The target is a cysteine-rich CPCC domain-containing protein from Stappiaceae.

Target sequence: MNRQTACKCCGYNTIGPEGDDSYEICPVCFWEADPVQNANPEFAGGANVPSPDEARRTFSAIGACEPRFLEQVRMPHFTEFPENN

Starting nanobody, numbered sequentially along the chain: QVQLVESGGGPVEAGGSLRLSCAASGRTDDILAMAWFRQAPGKEREFLSVLLLDTDFTSIADSVKGRFTMSRDPAKITVYLQMNGLKPEDTAVYYCAAKVNVGPGVIRDADAVDDWGQGTQVTVSS

The two are predicted to dock like this:
């Protein structure tokens, strides 16, 4: 059984069980799980250019953590929804 | 709460152009994005375009790409939908939408919209 954790940007369960410091890239929004940024919502310029707060706003608007990833992101799979993990 | 007022709709002949406006008022500092939707008779609301207020990034739905463009007034919270090459199939009520909450859902999903305008009718004749 694959137990996924929530991406700090989009909230879908796309990150492996190591979670916040895994450095995995979320396939739904393309946020990279950087432990410093994940712990500090205002911190820009880590593995991701935007801060977590900036990325969440952008995701809420266009479905990607940054506009440049819009053609690479995907819809979440059924099991990635918070209520289905 | 944000209030949204659309204007600029009306009758237009096929092949014509219209520019819709949406003026936002109220707690406009909280707006993350503004969007345009339309609803033809008997159909669900269809997403058309979104603009990010921070960066002026826009995205246009494939169904209207090349004909419709979205922009904003840099001095105020007003967005525009420029519609060119209009067809009878574009006949619909056009709605302005705003997203003010960070959370699950994206503004192109109508269920994730926080505030709607009342709509403006566009009628394209043959």
């Amino acid at each position: 059984m694959n137990r996924q954790t929530a991406c700090k940007c989009c909230g879908y369960n796309t990150i492996g069980p190591e979670g916040d410091d895994s450095y995995e890239i979320c396939p739904v929004c393309f946020w990279e799980a950087d432990p410093v940024q994940n712990a500090n919502p205002e911190f820009a310029g880590g593995a991701n250019v935007p801060s977590p707060d900036e990325a969440r706003r952008t995701f809420s608007a266009i479905g990607a953590c940054e506009p440049r990833f819009l053609e690479q992101v995907r819809m979440p799979h059924f099991t990635e929804f918070p209520e289905n993990n | 709460q944000v209030q949204l007022v659309e204007s600029g709709g009306g009758p237009v002949e096929a092949g014509g152009s219209l520019r819709l406006s949406c003026a936002a008022s109220g707690r406009t500092d909280d707006i993350l994005a503004m969007a345009w939707f339309r609803q033809a008779p008997g159909k669900e609301r269809e997403f058309l375009s979104v603009l990010l207020l921070d960066t002026d990034f826009t995205s246009i739905a494939d169904s209207v790409k090349g004909r419709f463009t979205m922009s904003r007034d840099p001095a105020k919270i007003t967005v525009y939908l420029q519609m060119n090459g209009l067809k009878p199939e574009d006949t619909a009520v056009y709605y302005c939408a705003a997203k003010v909450n960070v959370g699950p859902g994206v503004i192109r999903d109508a269920d994730a919209v926080d505030d709607w305008g009342q709509g403006t009718q566009v009628t394209v004749s043959s």

All structures and binding outcomes here are computed predictions, not measurements.

## Design 1: Lys99Gly

Lys99, in the binder's CDR3, rests against target Ser60. Replacing it with glycine is expected to hurt. The model no longer places the binder with confidence, perhaps because glycine removes the contact and loosens the loop.

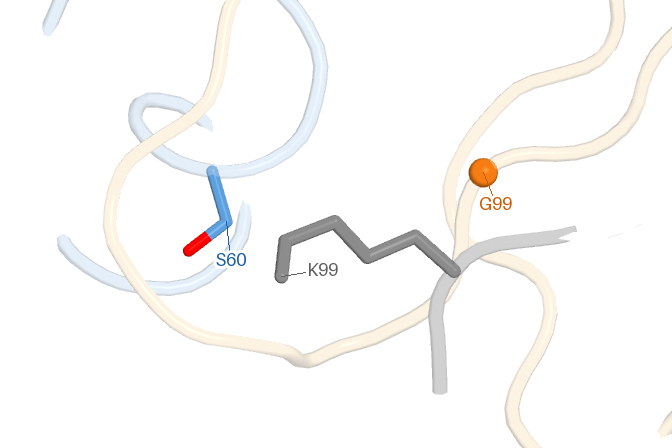
Lys99Gly beside target Ser60, with the old side chain in gray, the new in orange and target residues in blue. Dashes in these pictures mark polar contacts in a single prediction; the description keeps to bonds found in a majority of the models.

## Design 2: Gly103Val

Gly103 in CDR3 only grazes target Ser60. With valine here, predicted affinity decreases, and no reliable binding pose emerges. A branched side chain may crowd the site or disfavor a turn that glycine allows.

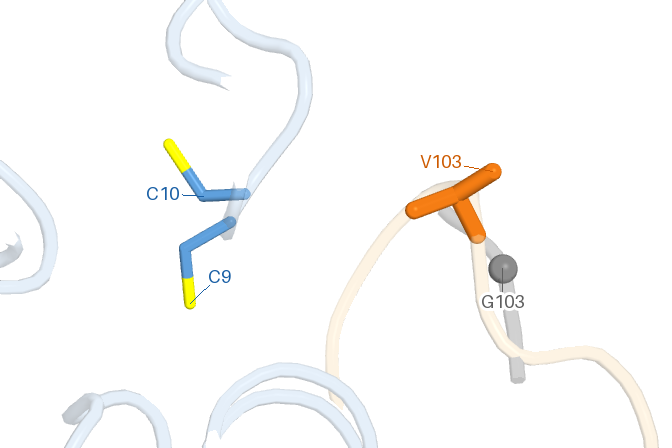
Gly103Val with target Cys9 and Cys10.

## Design 3: Asp54Met

Asp54 in CDR2 has no consistent contact with the target. Methionine leaves predicted affinity about the same. It brushes target Thr58 while binder Leu52 loses its packing on target Ile62, so any gain may be offset.

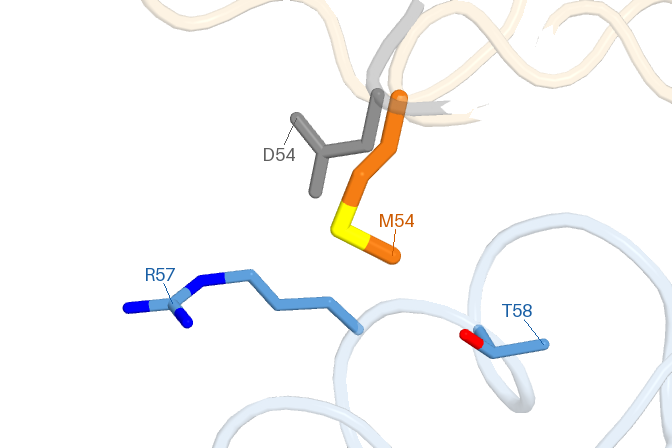
Asp54Met with target Arg57 and Thr58.

## Design 4: Gly105Lys

Gly105 in CDR3 makes marginal contact with target Ser60. The lysine version outperforms the starting design in silico and becomes the baseline. Lysine itself still only skims Ser60, but neighboring binder Pro104 now packs against target Tyr12 and hydrogen-bonds to it through its backbone. The benefit is probably indirect, arising from the shape of the loop.

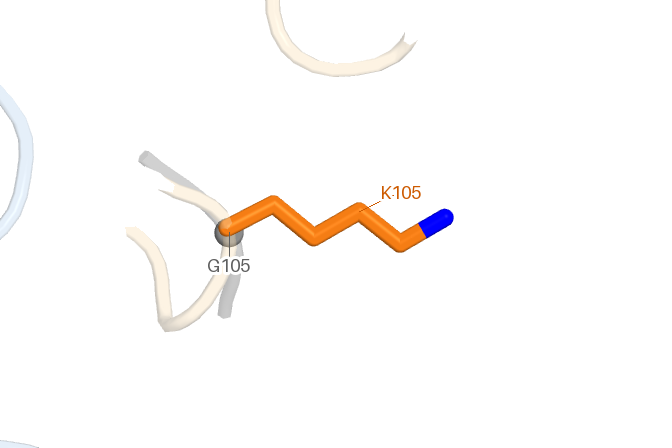
Gly105Lys, with no target residue close enough to draw.

## Design 5: Phe57Tyr

Phe57 in CDR2 covers a hydrophobic patch formed by target Ile62, Pro67 and Leu70. Tyrosine is computed to be unfavorable. The Leu70 contact disappears, and a new salt bridge from binder Asp54 to target Arg57 does not compensate. The added hydroxyl may suit this nonpolar patch poorly.

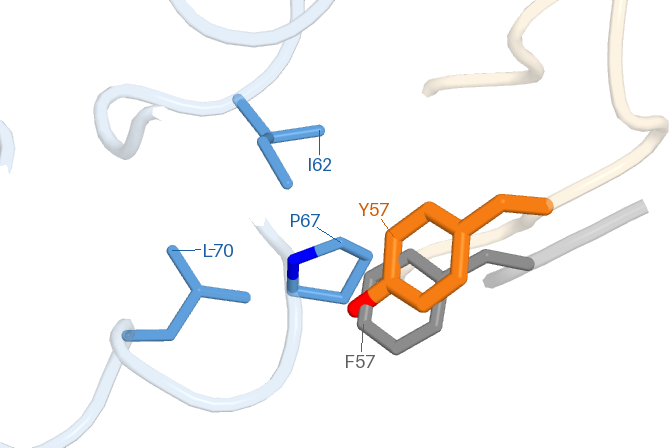
Phe57Tyr with target Ile62, Pro67 and Leu70.

## Design 6: Phe57Trp

The same phenylalanine, lying on target Ile62, Pro67 and Leu70, becomes tryptophan. This design underperforms the baseline in silico. All three contacts persist, but binder Val102 loses its packing on target Arg57. Both larger rings fare worse, suggesting that the space fits phenylalanine closely.

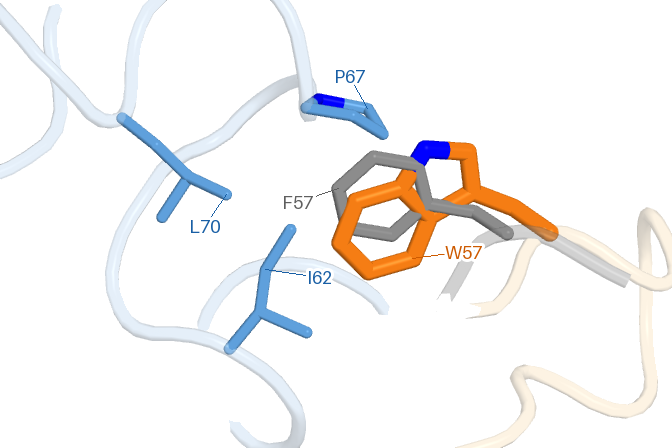
Phe57Trp with target Ile62, Pro67 and Leu70.

## Design 7: Leu52Val

In the baseline, Leu52 of CDR2 sits against target Ala61 and Ile62. Shortening it to valine makes the nanobody less likely to bind, by the model. Valine scarcely reaches either residue, and the lost packing apparently outweighs the salt bridge that appears between binder Asp54 and target Arg57.

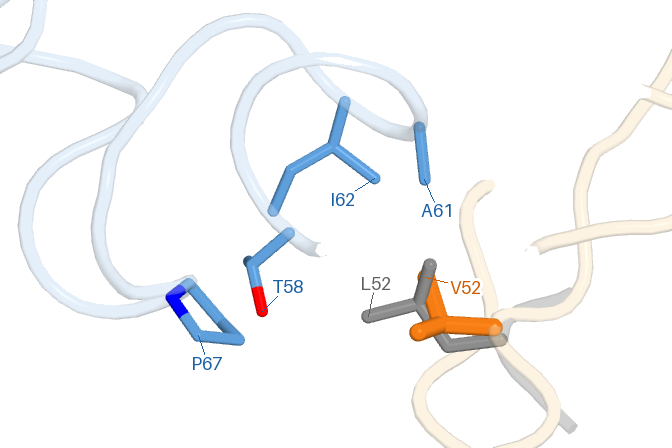
Leu52Val with target Thr58, Ala61, Ile62 and Pro67.

## Design 8: Arg108Trp

Arg108 in CDR3 lightly touches target Ile62. Tryptophan here is expected to hurt, even though it packs against target Ile62 and Gly63. The contacts do not explain the loss.

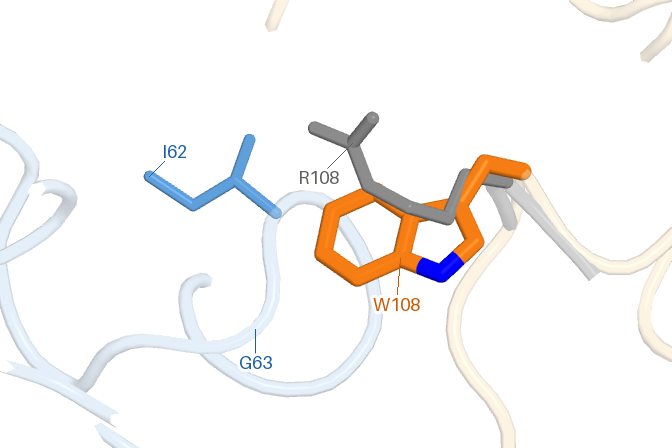
Arg108Trp with target Ile62 and Gly63.

## Design 9: Asn101Ser

Asn101 in CDR3 is at the fringe of target Ser60. Changing it to serine is computed to be roughly neutral. The smaller polar residue keeps the same faint contact, suggesting that the amide contributes little.

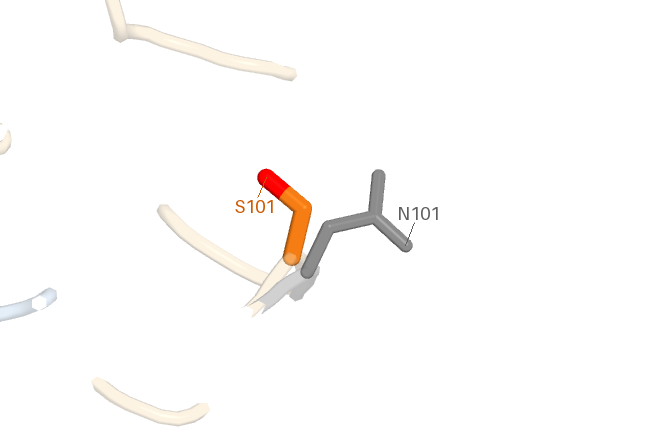
Asn101Ser, with no target residue near enough to show.

## Design 10: Pro104Gly

Pro104 in CDR3 leans on target Tyr12 and forms a backbone hydrogen bond to it. Predicted affinity decreases with glycine. The position loses steady contact with the target, and the backbone hydrogen bond between binder Ile107 and target Ser60 also goes. Packing on Tyr12 probably helps hold this stretch of loop in place.

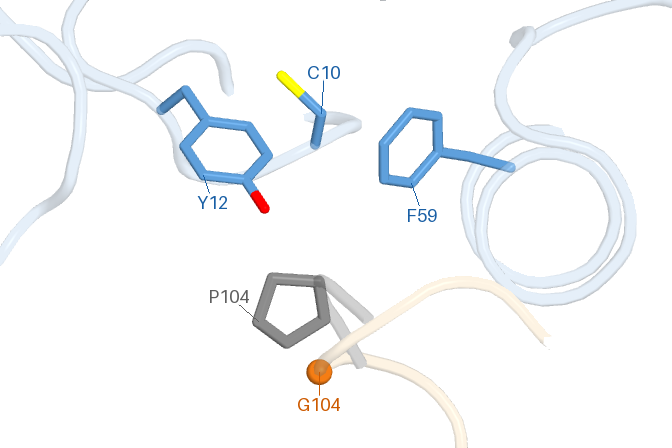
Pro104Gly with target Cys10, Tyr12 and Phe59.

## Design 11: Pro104Leu

Leucine now takes the place of the proline that meets target Tyr12. It performs about as well as the baseline in silico, and proline stays. Leucine retains both Tyr12 interactions and also reaches target Gly11 and Pro82. Read alongside glycine, this suggests that a nonpolar side chain matters more than proline's rigidity, and that extra reach adds little.

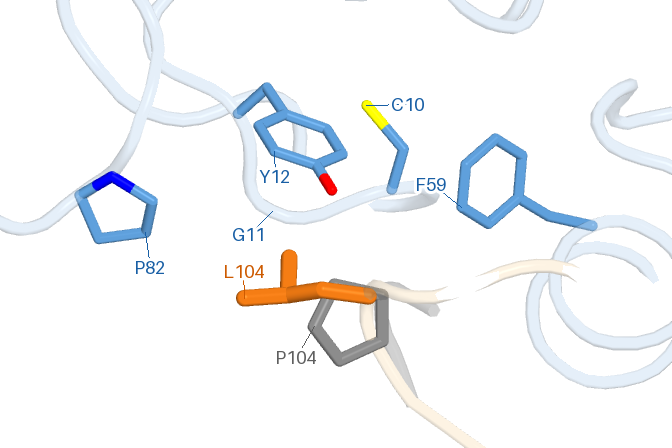
Pro104Leu with target Cys10, Gly11, Tyr12, Phe59 and Pro82.

## Design 12: Val106Pro

Val106 in CDR3 contacts target Phe59, Ile62 and Gly63. With proline, predicted affinity increases, and this design becomes the baseline. Proline keeps Ile62 and Gly63 but gives up Phe59. Next door, binder Ile107 shifts its backbone hydrogen bond from target Ser60 to Ala61 and stops packing on Ala61. Since packing is reduced, the gain may come from proline fixing the loop in a suitable shape.

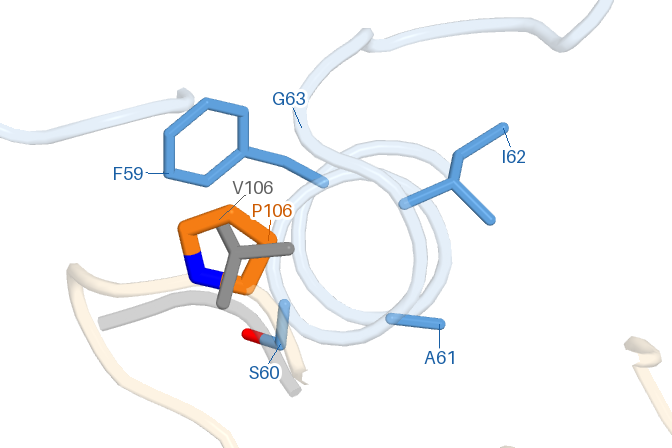
Val106Pro with target Phe59, Ser60, Ala61, Ile62 and Gly63.

## Design 13: Asn101Leu

Asn101, still only brushing target Ser60, becomes leucine. The replacement is expected to make little difference. Leucine makes the same glancing contact, so this position appears indifferent to polarity among the residues tried.

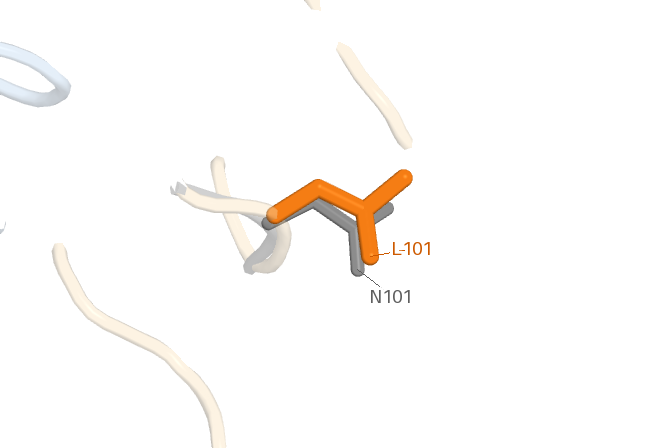
Asn101Leu, with no target residue within drawing range.

## Design 14: Lys99Thr

Lys99 still lies against target Ser60 in this baseline. Threonine is computed to be strongly unfavorable. It makes no lasting contact with the target, which fits the glycine result: a short residue probably cannot span the gap.

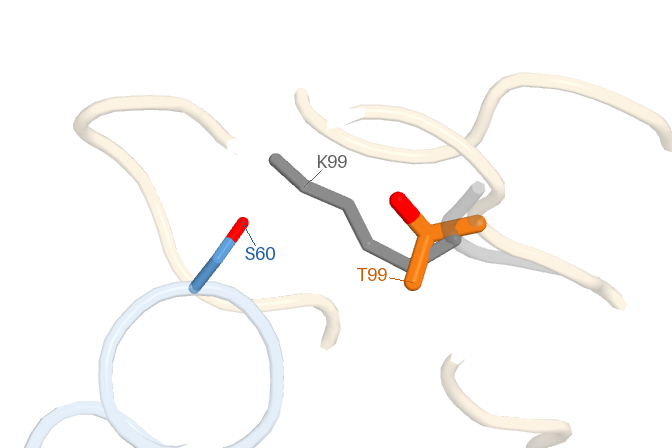
Lys99Thr beside target Ser60.

## Design 15: Leu32Glu

Leu32 in CDR1 packs against target Arg57. With glutamate, predicted affinity decreases sharply. Glutamate still lies on the arginine but forms no salt bridge. In CDR3, Val102 gains contact with target Ser60 while Pro104 loses its packing on target Tyr12. The site likely favors a nonpolar partner for arginine's hydrocarbon stem, and an unpaired charge may be costly to bury.

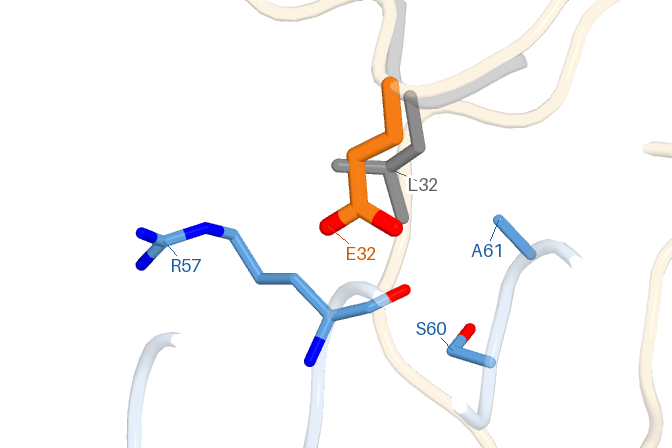
Leu32Glu with target Arg57, Ser60 and Ala61.

## Design 16: Ile107Met

Ile107 in CDR3 engages the target through a backbone-to-backbone hydrogen bond with Ala61. Methionine makes binding more likely, by the model, and this design becomes the baseline. Its backbone bonds to those of both target Ser60 and Ala61, and packing on Ala61 returns. The flexible, unbranched side chain may let the loop settle closer to the target helix.

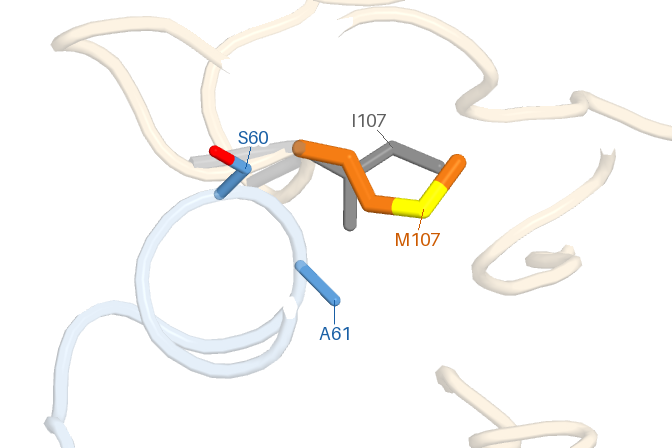
Ile107Met with target Ser60 and Ala61.

## Design 17: Lys99Thr with Met107 present

Threonine again replaces the Lys99 that rests on target Ser60, now in the updated baseline. The design underperforms in silico, though less severely than before. Threonine again has no steady target contact, so Met107 does not seem to remove the need for a long side chain here.

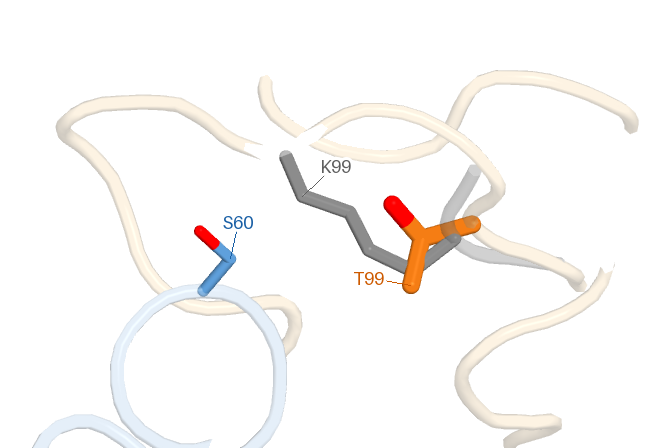
Lys99Thr next to target Ser60.

## What this target wants

The best design overall is design 16, which carries Gly105Lys, Val106Pro and Ile107Met. It far outperforms the starting nanobody in silico, although its predicted interface is only moderately confident.

Final sequence: QVQLVESGGGPVEAGGSLRLSCAASGRTDDILAMAWFRQAPGKEREFLSVLLLDTDFTSIADSVKGRFTMSRDPAKITVYLQMNGLKPEDTAVYYCAAKVNVGPKPMRDADAVDDWGQGTQVTVSS

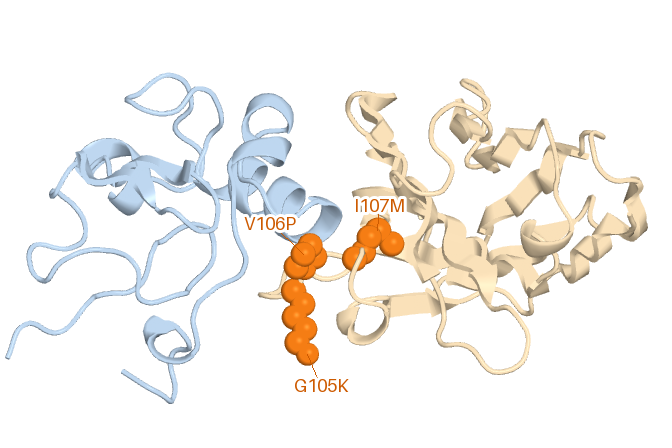
The final complex, with the target in pale blue, the binder in pale orange and side chains that differ from the start as orange spheres.

The predictions favor nonpolar packing along the target helix from Arg56 to Ile62. Binder Leu32 and Val102 lie against target Arg57, with Val102 also reaching Arg56. Binder Val50, Leu52, Phe57 and Pro106 surround target Ile62, and Phe57 extends to target Pro67 and Leu70. Size appears to matter: leucine's reach is preferred at binder position 52, and the plain phenyl ring at 57.

They also favor a CDR3 that presents its backbone to the target. In the final model, binder Gly103 hydrogen-bonds to target Ser60, Pro104 to Tyr12 and Met107 to both Ser60 and Ala61, while Arg108 bonds to the backbone of target Ile62. The favored binder residues are the long lysine at 99, glycine at 103, proline or leucine at 104, lysine at 105, proline at 106 and methionine at 107. Positions 54 and 101 tolerate the replacements tried.

The model argues against glutamate at binder position 32, larger rings at 57, shorter side chains at 52, 99 or 104, valine at 103 and tryptophan at 108. Added contacts alone are a poor guide here, since every predicted gain comes from positions 105 to 107, apparently by improving how CDR3 sits on the target.